The target is a protein from an unclassified Streptomyces that carries the C-terminal domain of a TetR/AcrR family transcriptional regulator. The site lies toward the start of the chain shown, where helices and loops present hydrophobic side chains bordered by charged ones. The binder is a helical minibinder of 77 residues.

Target sequence: MNTVLWHIRTKDRLLGLMADSVLGEVDLEDLPGDWREQAAELLRRLRQAMLGHRDGALLVAGTFPVEPNTPAFSERLVTLLFEGCPTRKSAAWTSWSLFCFTLGLVQEEQATPAEFHDRLRETLDEQHFPGRQSVLEDYVSIDYGERFDFGIEQILHSAPATKPRPQTAK

Starting binder: RRRGRPLTRAERRRLAEVFEALGFSFEQVLEAAKKNGLTAEEFEEQLSVILSSPSDDDPDQPIGELIYDAIDDADDD

Structure prediction before any mutation:
Amino acid sequence: MNTVLWHIRTKDRLLGLMADSVLGEVDLEDLPGDWREQAAELLRRLRQAMLGHRDGALLVAGTFPVEPNTPAFSERLVTLLFEGCPTRKSAAWTSWSLFCFTLGLVQEEQATPAEFHDRLRETLDEQHFPGRQSVLEDYVSIDYGERFDFGIEQILHSAPATKPRPQTAK
Amino acid sequence: RRRGRPLTRAERRRLAEVFEALGFSFEQVLEAAKKNGLTAEEFEEQLSVILSSPSDDDPDQPIGELIYDAIDDADDD
């Protein structure tokens, strides 16, 4: 009993250390442009870090947020969003939207079988699903880099452009 | 920790191969362990416990399947 519990916790701890080291690969400095461009670059660096590891996005999703590099990434991202988001809630939830989208898209890229999109084309029925059929080629696109750029920009563009709330200590 | 010991050279080489298959260097994982308060000795002792355990029977850890397979292959040395 004790050996089994120790073994399981030790493996979970190893997975957690490895996931945090992926976050540690993200350079948090030298972000270019305005706050939107900086946030987009930060998430692009996260995407590249996860793509550098077999099942890296699944590893990060399964263990987030436990170790010191993960809070450092989150702090940097939230602070960037203070410049553009009108409320504390908006900054927090925008950061989660960016992070969850990035995780989900990299997971799809790393996990999707090669034939999935061809099979999806074969099973669509224009009579029953005309909306999906009308966008089929874009719907099944495997240009994950382009889809990533589109999704990140969409999230950042939809953030309300209003006066920032005053920050304590600012 | 009930069981732990320093890794042999062969064990360290094998674990480095497992880590490299996932895109990690052994040093990267060691540095992550140190940031979390483990000494290098403690890290190796925890790894030796993982290598000595009989089987991976945790079906709820999808990413662990690769690590479990590599560990199971190694435990019959």

All structures and binding effects here are computed from modelled interfaces, not measured. Each trial is compared with the reference, the best design up to that point.

Would mutating the binder's phenylalanine 24 to tryptophan, leucine 38 to tryptophan and isoleucine 63 to arginine hurt predicted binding? Yes, it is predicted to hurt, so the starting design remains the reference. Trp24 adds a hydrogen bond to target His53 but leaves Leu59, and Trp38 reaches target Leu17. Ile63 lies against target Leu58 and Leu59, whereas Arg63 only grazes Leu58. A charge probably suits this hydrophobic patch poorly, though the mutations are not tested separately.

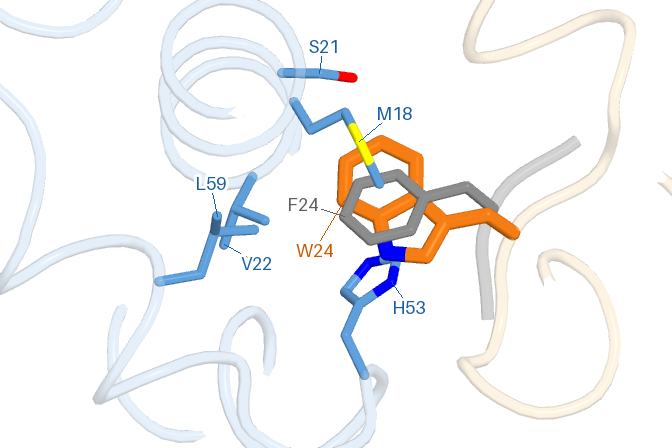
Phenylalanine 24 to tryptophan beside target Met18, Ser21, Val22, His53 and Leu59, with the old side chain gray, the new one orange and the target blue. Dashes in these pictures mark polar contacts in a single prediction; some don't hold up in repeat predictions, and the text doesn't count them.

After mutating alanine 33 to phenylalanine and aspartate 56 to glutamate, does modelled binding go down? Yes, it goes down in the model, and both are dropped. In the binder's second helix, Phe33 reaches target Leu14 and Leu17, improving on alanine's faint contact. However, the loop's Asp56 forms a salt bridge with target Lys11 that Glu56 does not keep, which may outweigh the added packing.

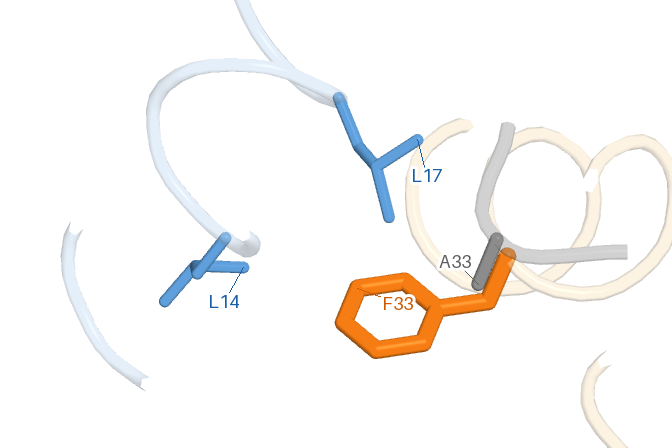
Alanine 33 to phenylalanine, with target Leu14 and Leu17.

Could you tell me whether alanine 32 to serine, glutamine 46 to aspartate and isoleucine 63 to leucine improve predicted affinity? Yes, predicted affinity improves, and all three enter the reference. Ser32 trades packing on target Leu17 for a hydrogen bond to its backbone, while Asp46 rests on target Thr10 as glutamine does. Leu63, in the fourth helix, keeps target Leu58 and Leu59 and adds Leu15 and Gly62. Its differently placed branch may fill the patch better, but the credit is shared.

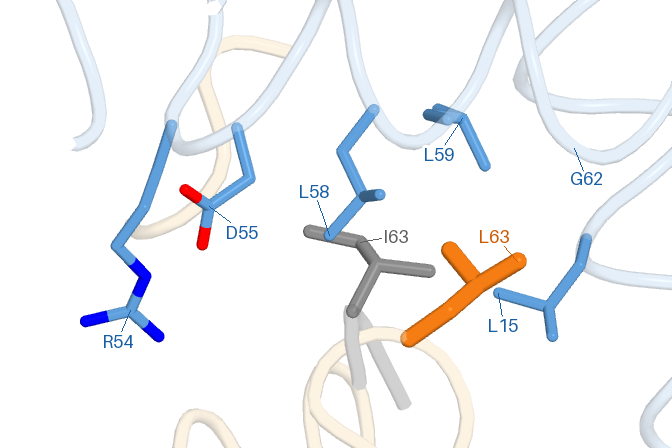
Isoleucine 63 to leucine, with target Leu15, Arg54, Asp55, Leu58, Leu59 and Gly62.

After serine 53 to histidine and leucine 66 to asparagine, is the binder expected to bind more or less avidly? Less avidly, the model suggests, so neither is kept. The binder's His53 extends serine's contact with target His7 to Thr3 and Val4 and adds a hydrogen bond. Asn66, however, gives up leucine's packing on target Asp55, and the binder's Asp73 loses a salt bridge to target Arg54. Those losses plausibly dominate.

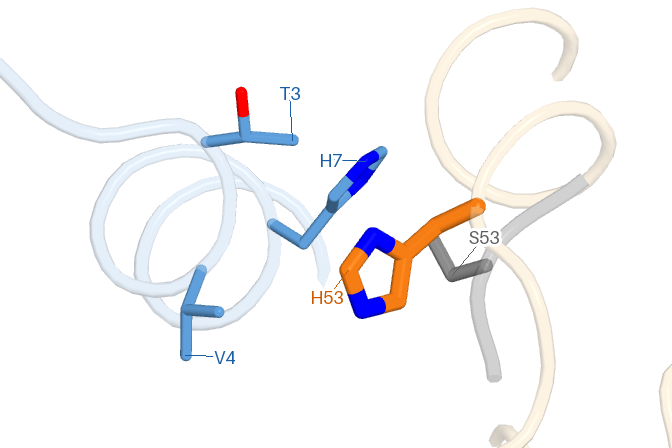
Serine 53 to histidine, with target Thr3, Val4 and His7.

Do asparagine 36 to leucine and tyrosine 68 to aspartate hurt or help predicted binding? They are predicted to help, and both join the reference. The binder shifts its pose: where Asn36 lies on target Leu17, Leu36 settles against target Glu67 and Pro68, whose ring offers a nonpolar surface. Tyr68 hardly meets target Lys11, but the binder's Asp68 pairs with its positive charge. Ser32 now hydrogen bonds to target Asn69. Either mutation, or both, could drive the gain.

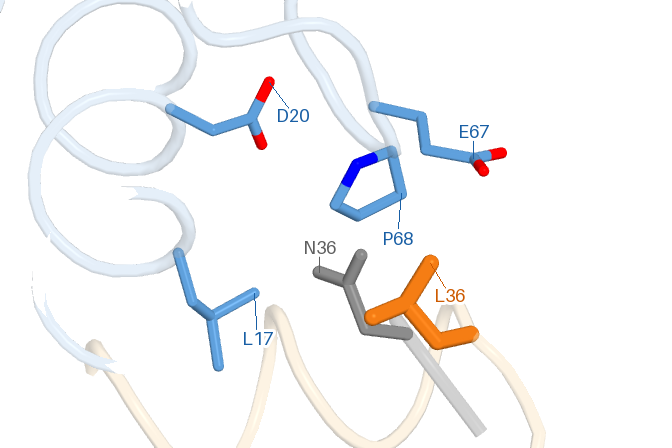
Asparagine 36 to leucine, with target Leu17, Asp20, Glu67 and Pro68.

Would phenylalanine 43 to leucine, aspartate 58 to glutamine and aspartate 68 to glycine hurt how the binder is predicted to stick? Yes, badly in the prediction, and they are discarded. The model finds no reliable placement, so the new contacts are unknown. In the reference, Phe43 covers target Ile8, Asp58 has no lasting partner, and Asp68 pairs with target Lys11. Glycine removes that charge and may loosen the helix.

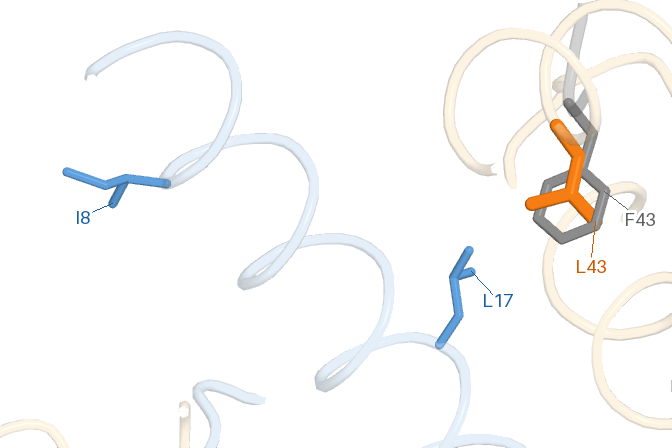
Phenylalanine 43 to leucine, with target Ile8 and Leu17.

With alanine 33 to isoleucine, leucine 63 to valine and aspartate 68 to glutamate, does computed binding go down? Yes, it falls sharply in the computation, and the reference stands. The pose is again uncertain, so explanations are tentative. Valine may be too short to match Leu63 across target Leu15, Leu58 and Leu59. Glutamate keeps the charge facing target Lys11 but changes its reach, and isoleucine adds bulk where Ala33 just brushes target Leu17.

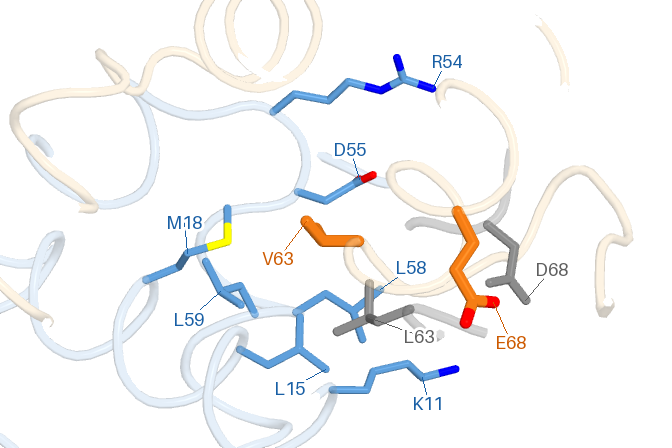
Leucine 63 to valine and aspartate 68 to glutamate, with target Lys11, Leu15, Met18, Arg54, Asp55, Leu58 and Leu59.

Do arginine 2 to phenylalanine, phenylalanine 24 to histidine and isoleucine 50 to phenylalanine improve predicted affinity? No, predicted affinity drops steeply, and none is kept. No trustworthy pose emerges. Arg2 is peripheral in the reference, but Phe24 nestles among target Met18, Val22 and Leu59, where polar histidine may fit poorly. A ring replacing Ile50 could crowd target Arg9, Thr10 and Leu14.

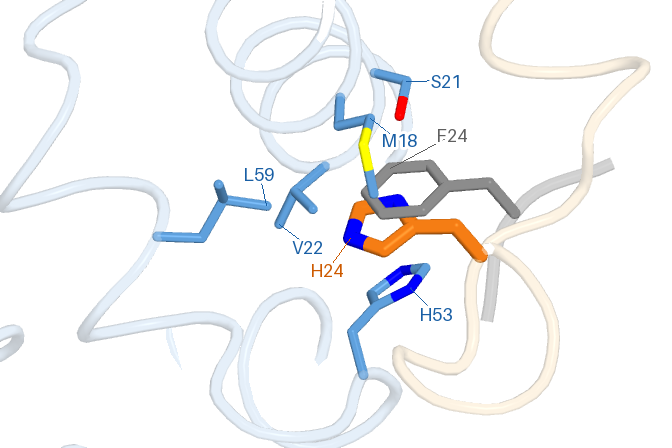
Phenylalanine 24 to histidine, with target Met18, Ser21, Val22, His53 and Leu59.

After leucine 36 to phenylalanine, aspartate 46 to glutamate and glutamine 61 to methionine, is modelled binding more or less avid? Far less avid, the model indicates, so all are dropped. Phe36 leaves target Glu67 and Pro68 for Leu17 and Asp20. In the reference, Asp46 hydrogen bonds to target His7 and the Ile8 backbone and forms a salt bridge with Arg9. The longer Glu46 exchanges that network for a bridge to Arg13. Met61's firmer contact with target Asp12 apparently cannot compensate.

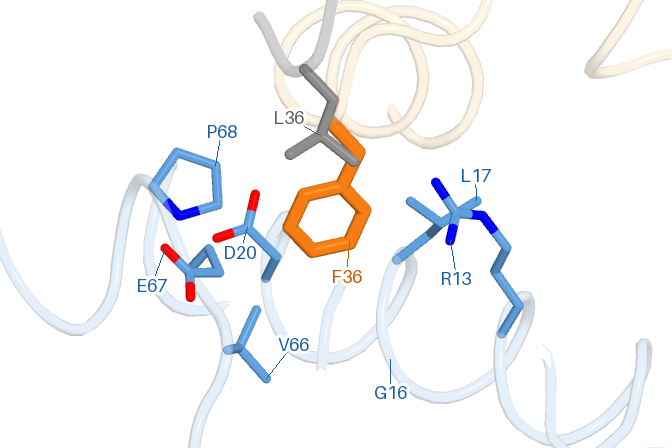
Leucine 36 to phenylalanine, with target Arg13, Gly16, Leu17, Asp20, Val66, Glu67 and Pro68.

Do arginine 1 to proline and leucine 36 to asparagine hurt or help in the model? They hurt predicted binding greatly and are set aside. Neither residue at position 1 holds the target, which points to position 36. Asn36 returns to target Leu17 and hydrogen bonds to Asp20, abandoning Glu67 and Pro68. The binder's Ser32 and Lys35 also lose their hydrogen bonds to target Asn69.

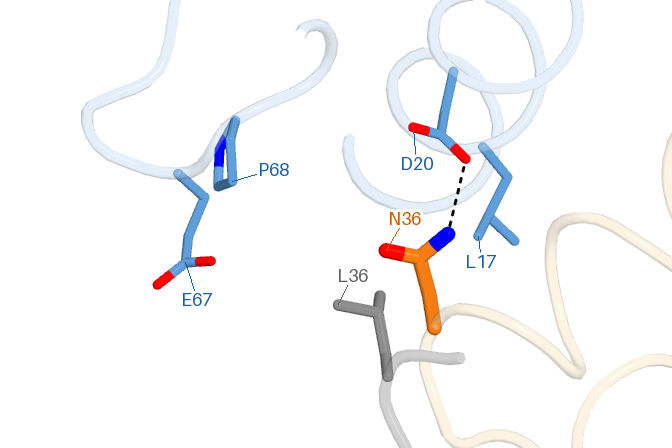
Leucine 36 to asparagine, with target Leu17, Asp20, Glu67 and Pro68.

Would arginine 2 to proline, together with leucine 36 to asparagine, hurt predicted binding? Yes, it is predicted to hurt severely, leaving the reference unchanged. Position 2 only skims the target with either side chain. The pose shifts, Asn36 again moves to target Leu17, and Lys35 comes off target Pro68. Two similar results suggest that Leu36 anchors this edge, although a proline accompanies the mutation each time.

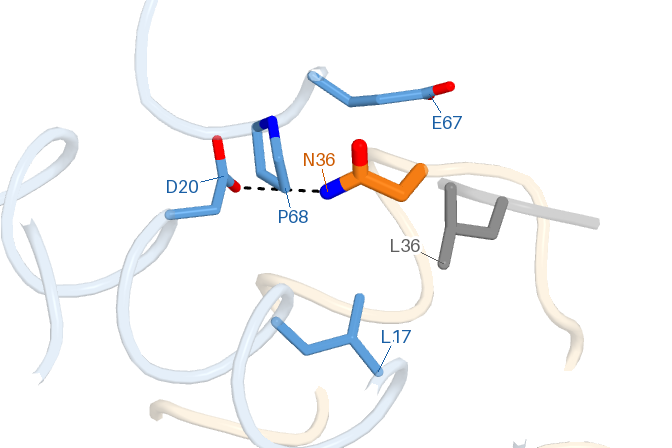
Leucine 36 to asparagine, shown with target Leu17, Asp20, Glu67 and Pro68.

After leucine 22 to phenylalanine and valine 49 to isoleucine, does modelled binding go down? No, it goes up in the model, and both are carried forward. In the first helix, Phe22 keeps the backbone hydrogen bond to target His53 and trades Met18 for Arg54, a plausible partner for an aromatic ring. Ile49, like valine, leans on target Arg9. Elsewhere, the binder's Asp60 gains a salt bridge to target Lys11 and Gln61 meets target Leu58 and Leu59, so part of the benefit may be indirect.

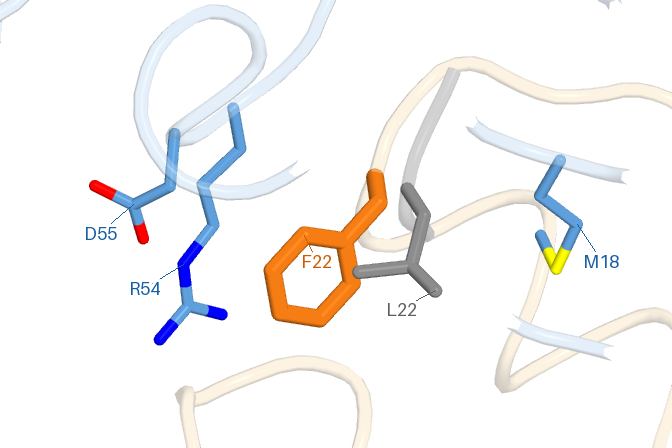
Leucine 22 to phenylalanine, with target Met18, Arg54 and Asp55.

Could you tell me whether leucine 15 to methionine and isoleucine 67 to leucine improve predicted affinity? No, predicted affinity drops a long way, and neither is adopted. The binder's Met15 scarcely reaches the target, and Leu67 retains isoleucine's contacts with target Lys11 and Leu15 but loses Leu14. The Asp60 salt bridge and Gln61 packing also disappear. Side-chain shape may matter here even when size and hydrophobicity are conserved.

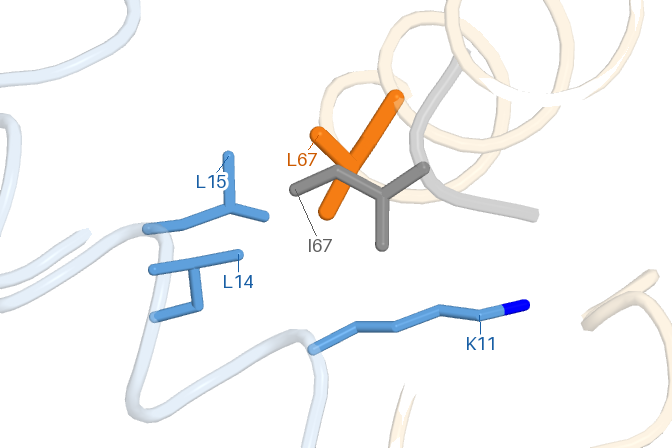
Isoleucine 67 to leucine, with target Lys11, Leu14 and Leu15.

After arginine 2 to proline and glycine 23 to asparagine, is predicted binding more or less avid? Less avid, by the prediction, so the reference holds. Position 2 has no steady contact before or after. Asn23 preserves glycine's backbone hydrogen bond to target His53 and adds a bond to the Gly52 backbone, so local contacts do not explain the decline. The more distant loss of the Asp60 and Gln61 contacts may.

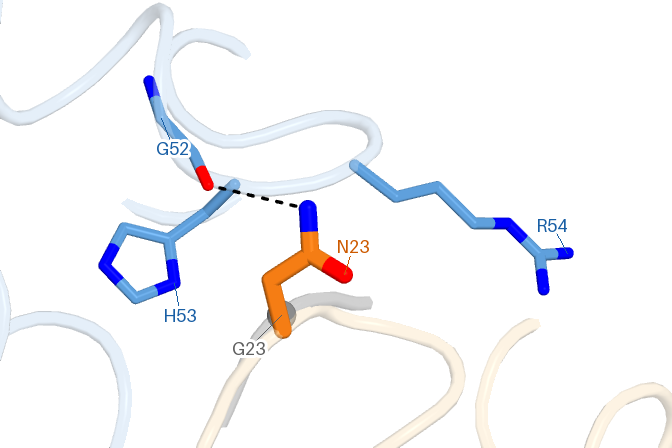
Glycine 23 to asparagine, with target Gly52, His53 and Arg54.

Do serine 55 to proline and glycine 64 to glutamine hurt or help computed binding? They are predicted to hurt considerably, and both are dropped. Pro55 brushes target Lys11, where serine has no stable contact. Gln64 replaces glycine's light touch on target Lys11 and Leu15 with a hydrogen bond to Asp12. Yet Asp60 and Gln61 again let go, perhaps because a stiffer backbone or added bulk displaces their loop.

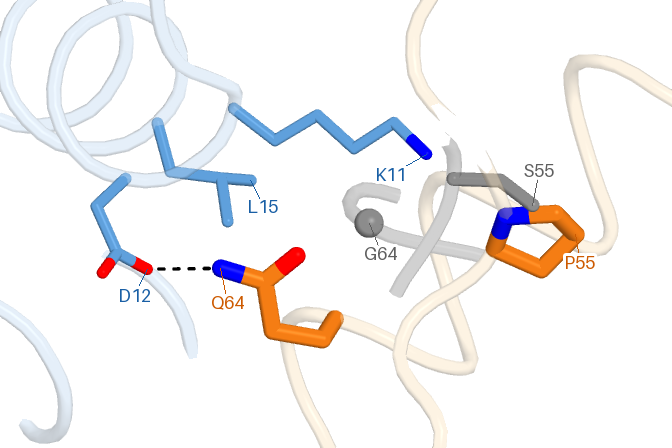
Glycine 64 to glutamine and serine 55 to proline, with target Lys11, Asp12 and Leu15.

The best design overall is the reference from the twelfth trial, carrying Phe22, Ser32, Leu36, Asp46, Ile49, Leu63 and Asp68. Its interface is modelled with confidence, and it is predicted to bind far better than the start.

Final binder: RRRGRPLTRAERRRLAEVFEAFGFSFEQVLESAKKLGLTAEEFEEDLSIILSSPSDDDPDQPLGELIDDAIDDADDD

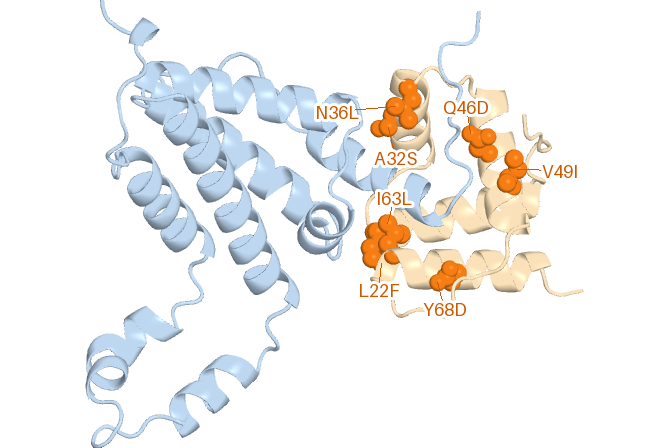
The final complex, with the target pale blue, the binder pale orange and side chains that differ from the start as orange spheres.

For this target, the predictions favor closely fitting hydrophobic residues over its Leu14, Leu15, Met18 and Leu59, supplied by the binder's Phe19, Phe24, Ile50, Leu63 and Ile67. At the edges they favor binder Leu36 against target Pro68 and an aromatic residue at 22 against target Arg54. They also favor short acidic side chains, with binder Asp46 at target His7 and Arg9, and binder Asp60 and Asp68 at target Lys11.

Since mutations always come in groups, the cautions are inferences. The predictions disfavor a charge or a shorter side chain at binder position 63, asparagine or phenylalanine at 36, glutamate at 46 or 68, and replacing Phe24, Gly23 or Gly64. They also weigh against any extra local contact that comes at the cost of the loop holding Asp60 and Gln61 against the target.